# An antibody Fv against primosomal replication protein N

The surface that this antibody covered on primosomal replication protein N, from Ectothiorhodospiraceae, was built mostly of strands. It combined a largely nonpolar patch with an acidic stretch near the C-terminus.

Target sequence: MSDGQTSNRVIFTGVLVDRVSLRESPAGIPIARFALDHQSAQSEAGVPRSQMLRVGVRAAGKALCQGLDRLPAGTPLEVRGYLARSDQREDYKLILCAKRITRLDTTEESHQE

Starting Fv: VH: QVQLVQSGAEVKKPGSSVKVSCKASGGTFSIYFISWVRQAPGQGLEWMGWIIGSSGTANYAQKFQGRVIITADESSNTAYMELNSLKSEDTAVYYCAKYSFFIKRGGRPNATAVMDIWGQGTMVTVSS VL: DIVLTQTPLSLPVSLGDQASISCRSSQSLQESNVFISFHWYLQKPGQSPKLLIYKTSNRASGVPDRFSGSGSGTDFTLKISRVEAEDLGVYFCSQSLIFGSTTFGAGTKLELK

The predicted pose of the binder on its target:
Amino acid sequence: MSDGQTSNRVIFTGVLVDRVSLRESPAGIPIARFALDHQSAQSEAGVPRSQMLRVGVRAAGKALCQGLDRLPAGTPLEVRGYLARSDQREDYKLILCAKRITRLDTTEESHQE
Amino acid sequence: QVQLVQSGAEVKKPGSSVKVSCKASGGTFSIYFISWVRQAPGQGLEWMGWIIGSSGTANYAQKFQGRVIITADESSNTAYMELNSLKSEDTAVYYCAKYSFFIKRGGRPNATAVMDIWGQGTMVTVSS
Amino acid sequence: DIVLTQTPLSLPVSLGDQASISCRSSQSLQESNVFISFHWYLQKPGQSPKLLIYKTSNRASGVPDRFSGSGSGTDFTLKISRVEAEDLGVYFCSQSLIFGSTTFGAGTKLELK
């Protein structure tokens, strides 16, 4: 949790794909799981590249999970956290473990019929 | 009502820097997404970059990468745009604008970010 | 780099005329891309730009129903059914990528003959 000798820090932005899945661990700790869809333009050796991907996110703890299950799909989020394996048996299947989730000012559109 | 009030006009010499402020009121700055857009005299609008008020995450248009620094001070509800190494072609009105996000309940995810609240603009004149 | 091309650049009108402004994107945008949206702004003389139409066809708050937007793919249109004096100014189309860049067209000046 503290800043150590080794770095594993990610800042990621995207839009919520579907409603957040909220469960409890065996110890009673809330666990949220969701996915973010992301698009950006990146530069690789001076060449711009469009990147589109879906990233799985896990959040643990009461404070971090508060209200996540009420977010509508499409909600824009910034997640700060670290990368981990989603399953020890899969070498490069990654999940983003959230330390901070920033929810931006949003307005749900009213339906006009 | 959210309002954005910008700092006053500035006259600068080539090679110097300018820092324009944009103070937000009437809402919660920490959730604001603030953009900077400039307009040279008689010309169109040119997006420069944005910042997220609470996190300080910023993104810049490629044209301004390396010359522009966008920052936020959450305690004063103020965003800043600093442009370095000024040239005469940097003479423009500089606007800040707040993005608003509109999302649809249900169905396909469809978030829209639009600049719906604008500051009054700050004239920056670069002359020798 | 996406380029937005507006036509015409100048549109002389008489009050009461119907007006039509076109905006073409240099890249076709699929309707399924939830990250990209098109908008229209109006800048009246001596004022900051103001949002007029968002997501192609939705009028911003306070915008009269004589304004309508339409389009898909690469081609977008703003129409004014009966021009009034308060409608004079410069109209900008815009494309934004959520959490990414924003691009503006060069503008169309709506002015009296």
């Amino acid at each position: 949790m503290s800043d150590g000798q080794t770095s594993n820090r990610v800042i990621f932005t995207g839009v919520l794909v579907d409603r957040v899945s909220l469960r409890e661990s065996p110890a009673g700790i809330p666990i949220a799981r969701f996915a973010l869809d992301h698009q950006s333009a990146q530069s690789e050796a001076g060449v711009p590249r469009s990147q589109m991907l879906r990233v799985g996110v896990r959040a643990a703890g009461k404070a971090l999970c508060q209200g996540l299950d009420r977010l509508p799909a499409g909600t824009p989020l910034e997640v700060r956290g670290y990368l981990a394996r989603s399953d020890q048996r899969e070498d490069y299947k990654l999940i983003l473990c959230a330390k901070r989730i920033t929810r931006l000012d949003t307005t749900e559109e009213s339906h006009q019929e | 009502q959210v309002q954005l009030v910008q700092s006053g006009a500035e006259v600068k010499k080539p090679g110097s820097s300018v820092k324009v402020s944009c103070k937000a009121s009437g809402g919660t700055f920490s959730i604001y997404f603030i953009s900077w857009v400039r307009q040279a005299p008689g010309q169109g609008l040119e997006w420069m970059g944005w910042i997220i008020g609470s996190s300080g995450t910023a993104n810049y248009a490629q044209k301004f990468q390396g010359r522009v620094i966008i920052t936020a001070d959450e305690s004063s509800n103020t965003a800043y745009m600093e442009l370095n190494s000024l040239k005469s072609e940097d003479t423009a009105v500089y606007y800040c604008a707040k993005y608003s996000f509109f999302i649809k309940r249900g169905g396909r995810p469809n978030a829209t970010a639009v600049m719906d609240i604008w500051g009054q603009g700050t004239m920056v004149t670069v002359s020798s | 780099d996406i380029v937005l091309t507006q036509t015409p650049l100048s549109l002389p009108v008489s009050l009461g005329d119907q007006a039509s402004i076109s905006c073409r994107s240099s890249q076709s945008l699929q309707e399924s891309n939830v990250f990209i949206s098109f908008h229209w702004y109006l800048q009246k003389p001596g004022q900051s730009p103001k949002l007029l139409i968002y997501k192609t066809s939705n009028r911003a708050s306070g915008v009269p129903d004589r304004f309508s937007g339409s389009g898909s793919g690469t081609d977008f249109t703003l129409k004014i059914s009966r021009v009034e004096a308060e409608d004079l100014g410069v109209y900008f189309c815009s494309q934004s990528l959520i959490f990414g860049s924003t691009t503006f067209g060069a503008g169309t000046k709506l002015e009296l003959k």

However plausible they seem, all structures and binding effects described here were computed, not measured. Antibody residues carry H: for heavy or L: for light and are numbered sequentially along each chain; unprefixed residues belong to the target.

At the start, CDR-H3 made backbone hydrogen bonds with Thr107 and Glu109, CDR-H1 met Leu104 and Asp105, and CDR-H2 lay against Glu78. The light chain covered the area around Val15 and Gln39. Each mutant was made from, and compared with, the incumbent, the best design so far.

## The light-chain loops and CDR-H2

L:V34M + L:F99G replaced a valine with no steady target contact and a phenylalanine that rested on Thr13, Gly14, Pro76, Leu77 and Leu104. Predicted binding was far weaker, and the complex could not be modelled reliably. Removing a ring from the nonpolar patch was the likelier cause, though the mutations were not separated.

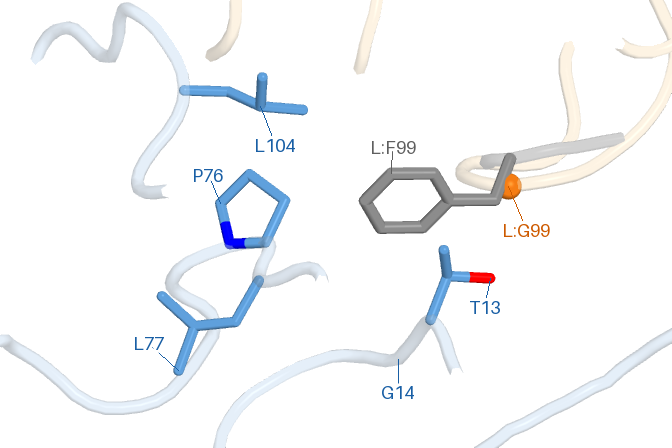
L:F99G is overlaid on the incumbent's pose, with the old side chain gray, the new residue orange, and target Thr13, Gly14, Pro76, Leu77 and Leu104 blue. Dashes in these pictures mark polar contacts in a single prediction; a bond that most other predictions lack is treated as absent in the text.

In H:S54Y + L:I98R, the serine had shared a backbone hydrogen bond with Arg100, and the isoleucine had touched Val15. The mutant underperformed badly in silico. No trustworthy pose emerged, so crowding by the tyrosine and a charge beside nonpolar Val15 remained only possible explanations.

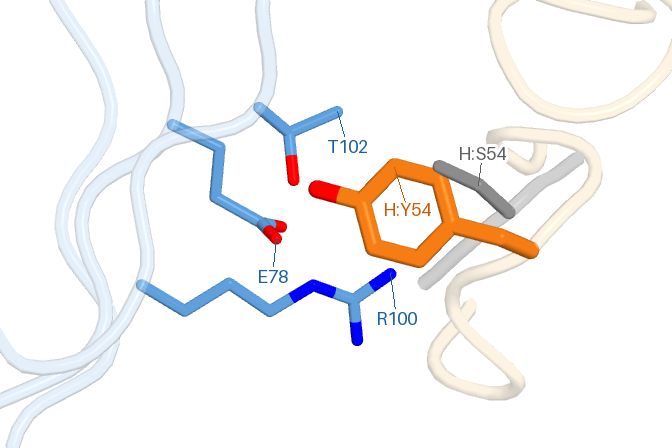
H:S54Y is overlaid on the incumbent's pose near Glu78, Arg100 and Thr102.

## CDR-H3 and the surrounding contacts

H:R105Y + L:N33L changed an arginine salt-bridged to Glu108 and an asparagine hydrogen-bonded to Gln39. The predicted effect was negative. The tyrosine lay against Pro72 and Glu108, while the leucine found no steady partner. Either lost polar interaction could have accounted for the decline.

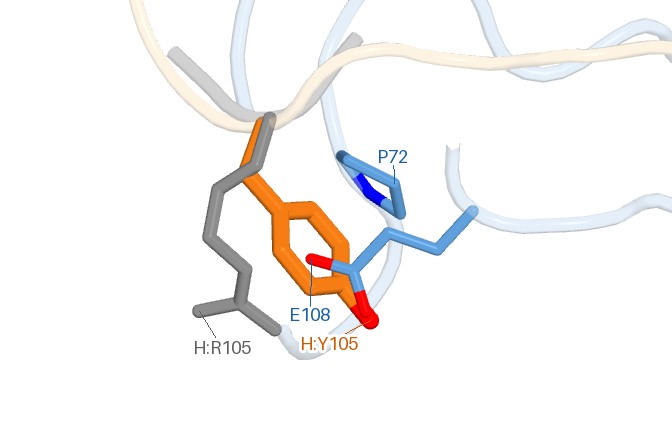
H:R105Y is shown with Pro72 and Glu108.

H:S100R + H:A111L enlarged a serine with no lasting contact and an alanine that grazed Val15 and Gly74. The pair was predicted to destabilize the complex. The arginine hydrogen-bonded to Thr107 and the leucine reached Val15 and Pro76, but CDR-H2 lost contacts with Arg80 and Leu104. The added bulk may have shifted the antibody, trading one part of the interface for another.

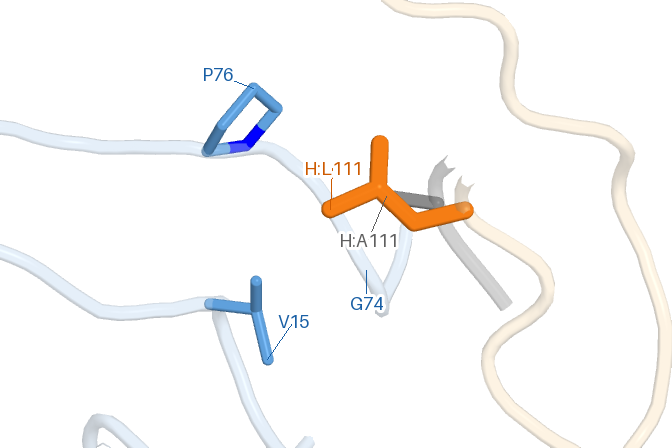
H:A111L is shown with Val15, Gly74 and Pro76.

H:S54D + H:K104N altered the serine bonded to Arg100 and a lysine that brushed Ala73 and Glu109. Predicted binding was weaker. The aspartate kept the backbone bond and added a salt bridge to Arg100 and a hydrogen bond to Thr102; the asparagine made no steady contact. Elsewhere, H:Arg108 paired with Asp37 but approached the target's Arg54. That repulsion, or the loss of positive charge near the acidic stretch, may have outweighed the gains.

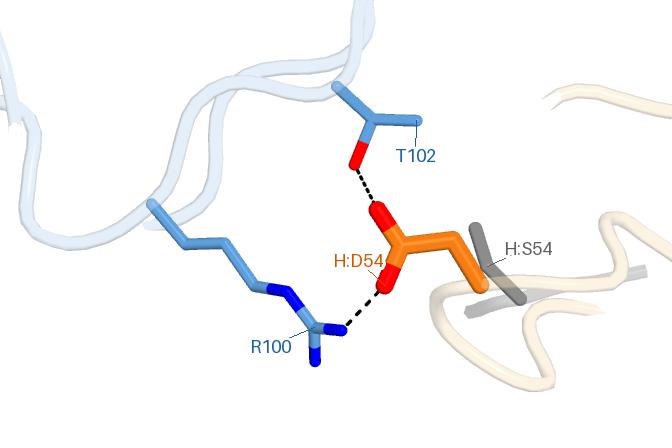
H:S54D appears beside Arg100 and Thr102.

L:F35N + L:Y54R replaced a ring spanning Val15, Asp37, His38, Gln39 and Met52, along with a framework tyrosine that just reached Glu109. The predicted effect was neutral, and the starting design remained the incumbent. The asparagine retained only Val15, while the arginine formed a salt bridge with Glu109. Better charge pairing perhaps offset the lost packing.

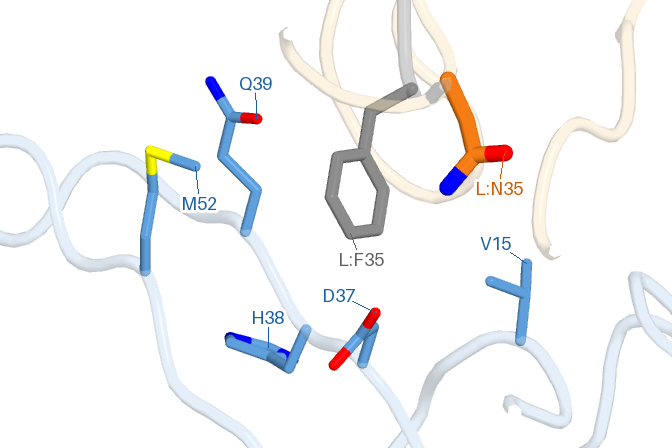
L:F35N is shown with Val15, Asp37, His38, Gln39 and Met52.

## CDR-H3 along the target's strands

H:S100Q + H:I103V changed the unengaged serine and an isoleucine that touched Pro72, Gly74 and Glu108 while pairing its backbone with Thr107 and Glu109. This mutant outperformed the incumbent in silico and replaced it. The glutamine hydrogen-bonded to Thr107 and the backbone of Asp105. The valine kept the isoleucine's contacts and added Thr106. H:Tyr32 and H:Phe101 also engaged Asp105, although CDR-H2 gave up some contacts. A closer fit along the acidic strand probably helped, with glutamine reaching Asp105 as arginine had not, but neither mutation could be credited alone.

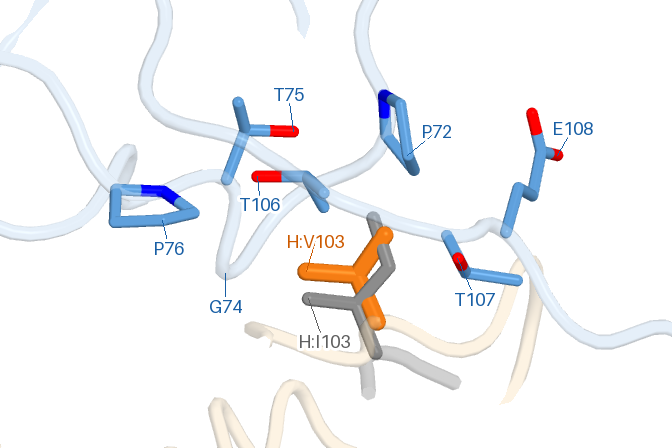
H:I103V is shown among target residues including Pro72, Gly74, Thr106, Thr107 and Glu108.

H:A111V, a single mutation, replaced an alanine that now sat against Gly74. Predicted binding was stronger, and the valine was carried forward. It touched both Val15 and Gly74, and H:Lys104 settled against Glu109, while H:Val103 left Gly74 and L:Ile98 left Val15. A modest increase in nonpolar bulk seemed to suit this spot. Leucine may have been too large, though it had been tried only alongside H:S100R.

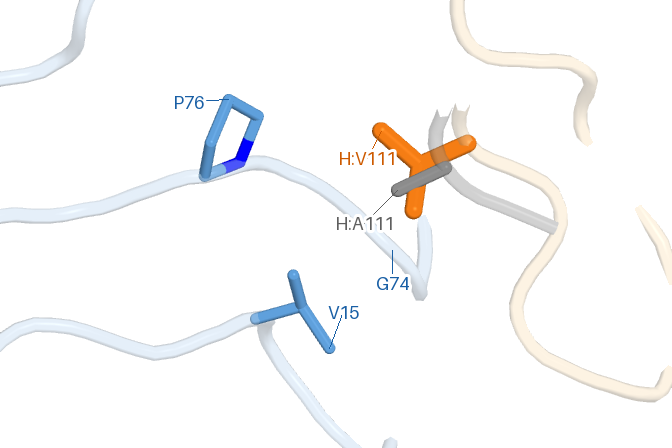
H:A111V appears beside Val15, Gly74 and Pro76.

## The loops around Leu104, Glu78 and the acidic stretch

In H:I31T + H:F33V, the isoleucine had touched Leu104 and Asp105, bonding to the latter's backbone, and the phenylalanine had only skimmed Leu104. The pair was predicted to stabilize the complex, and both mutations were kept. The threonine preserved the isoleucine's contacts, while the valine packed against Leu104. H:Ser54 gained a hydrogen bond to Glu78, and L:Asn33 lost its bond to Gln39. The compact valine plausibly fitted Leu104 better than the ring, although this pair alone could not show that.

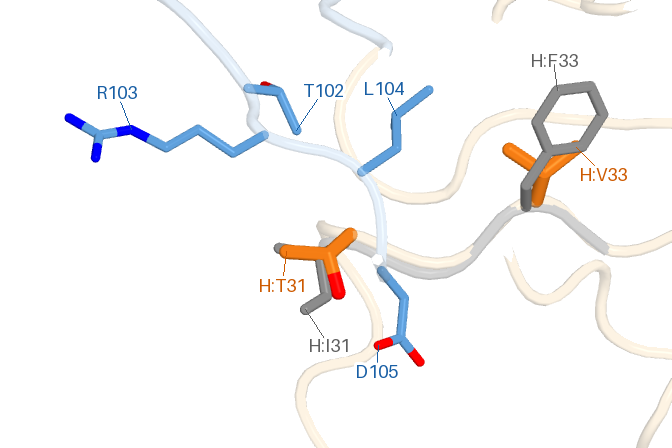
H:I31T + H:F33V is shown with Thr102, Arg103, Leu104 and Asp105.

H:F102Y + L:L97F modified a ring lying on Thr107 and Glu109 and a leucine by then in marginal contact with Gln39. Predicted binding was essentially unchanged, so the incumbent stayed. Both new residues repeated the old contacts, suggesting tolerant positions. A new salt bridge between H:Lys104 and Glu109 brought no evident net benefit.

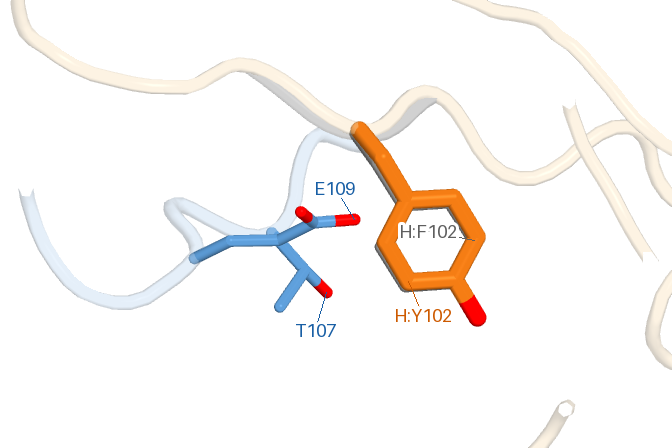
H:F102Y is shown with Thr107 and Glu109.

H:V33Y + H:S55R replaced the valine on Leu104 and a serine that nestled against Ile11 and Arg80 while hydrogen-bonding to Glu78. The predicted effect was strongly negative. The tyrosine had no steady contact, and the arginine made only a backbone hydrogen bond with Arg80. Both sites may have preferred small residues: neither ring tried at H:33 engaged Leu104 well, and arginine also brought a like charge toward Arg80.

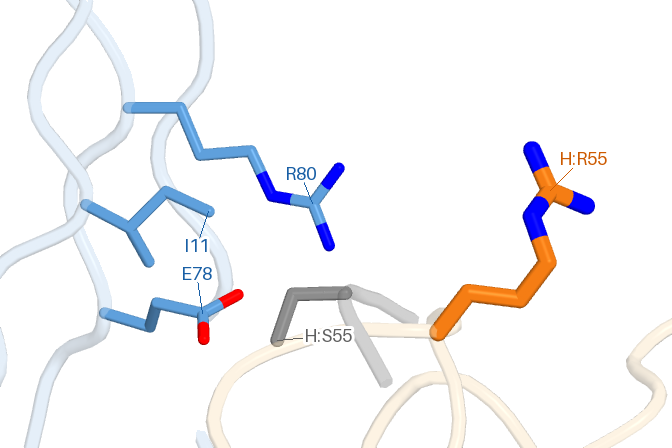
H:S55R appears with Ile11, Glu78 and Arg80.

H:R105Y + L:F35I revisited the arginine, which now contacted Arg70, Pro72 and His111 besides its salt bridge to Glu108, and the ring covering Val15, Asp37, His38 and Gln39. The mutant underperformed in silico. The tyrosine merely packed against Pro72 and Glu108, while the isoleucine touched Val15 and made a backbone hydrogen bond with Gln39. Both mutants containing H:R105Y had fallen behind, which pointed to the lost charge without isolating it.

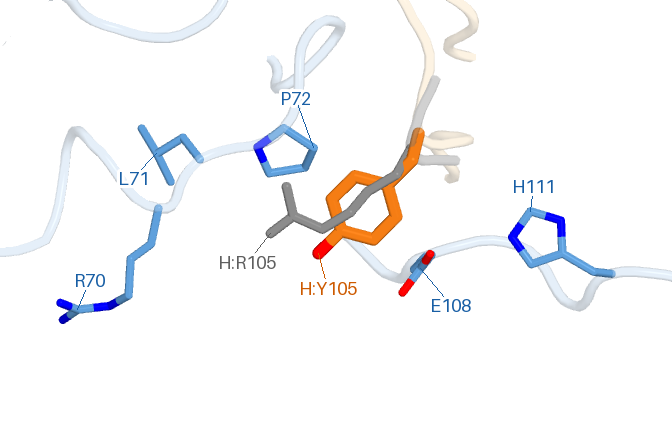
H:R105Y is shown with Arg70, Leu71, Pro72, Glu108 and His111.

H:T31I restored the original residue where threonine touched Leu104 and Asp105. The predicted effect was negligible, and threonine was retained. The isoleucine kept the backbone bond to Asp105 and added contact with Arg103, while H:Ser54 lost its bond to Glu78. This indifference suggested that H:F33V had supplied the earlier gain.

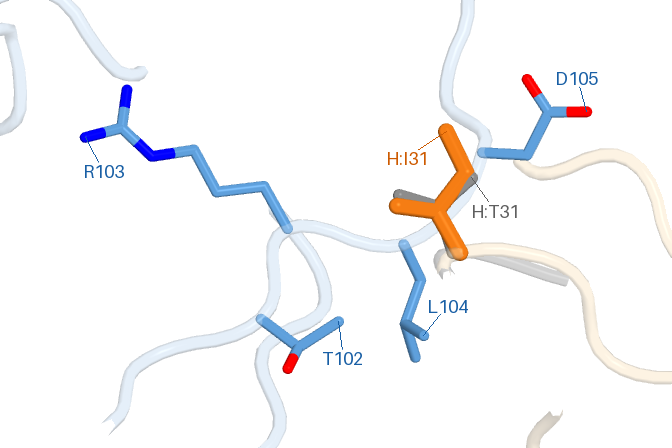
H:T31I appears beside Thr102, Arg103, Leu104 and Asp105.

H:F102Y, on its own, added a hydroxyl to the ring on Thr107 and Glu109. The mutant performed about as well as the incumbent in silico and was not adopted. The ring kept its partners, though the bond from H:Ser54 to Glu78 again disappeared. The hydroxyl apparently had little to contribute.

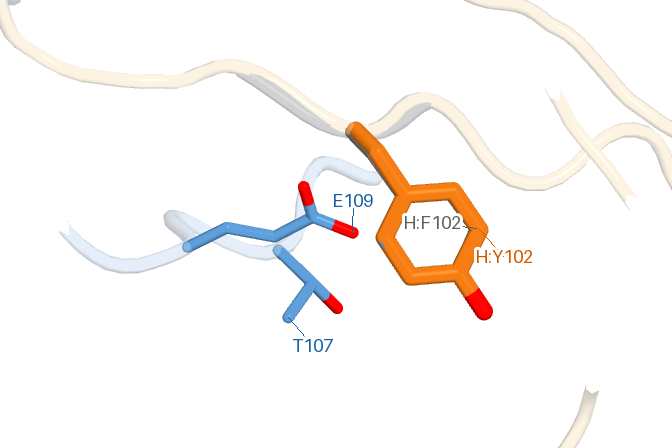
H:F102Y appears beside Thr107 and Glu109.

## The interface as a whole

The best design carried H:I31T + H:F33V + H:S100Q + H:I103V + H:A111V, and its predicted binding was far stronger than that of the starting Fv, with a confidently modelled interface.

Final Fv: VH: QVQLVQSGAEVKKPGSSVKVSCKASGGTFSTYVISWVRQAPGQGLEWMGWIIGSSGTANYAQKFQGRVIITADESSNTAYMELNSLKSEDTAVYYCAKYQFFVKRGGRPNVTAVMDIWGQGTMVTVSS VL: DIVLTQTPLSLPVSLGDQASISCRSSQSLQESNVFISFHWYLQKPGQSPKLLIYKTSNRASGVPDRFSGSGSGTDFTLKISRVEAEDLGVYFCSQSLIFGSTTFGAGTKLELK

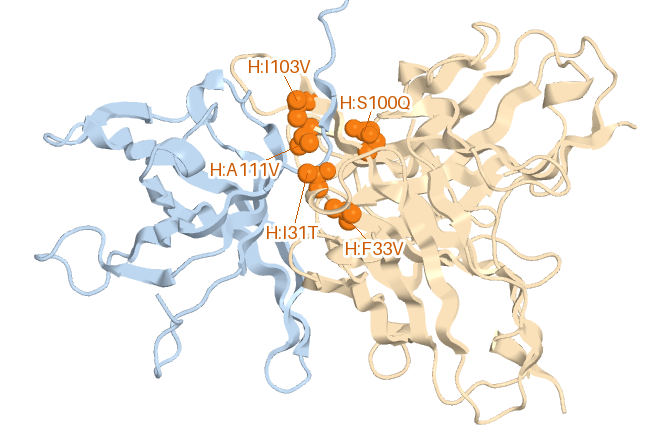
The whole final complex is shown with the target pale blue, the binder pale orange, and side chains that differ from the start as orange spheres.

The predictions favored a binder that followed the acidic strand, with backbone hydrogen bonds from H:31, H:101 and H:103 and positive charges from H:Lys98 and H:Arg105 facing Asp105 and Glu108. They preferred glutamine at H:100 together with valine at H:103, and compact nonpolar side chains at H:33 against Leu104 and at H:111 near Gly74. Threonine or isoleucine served at H:31, and phenylalanine or tyrosine at H:102.

On the less certain evidence of paired mutations, they also favored an aromatic ring at L:99 over the nonpolar patch and small polar residues at H:54 and H:55 beside Glu78. The changes to avoid were removing that ring, giving up the charge at H:105, and placing bulky side chains at H:33, H:54 or H:55.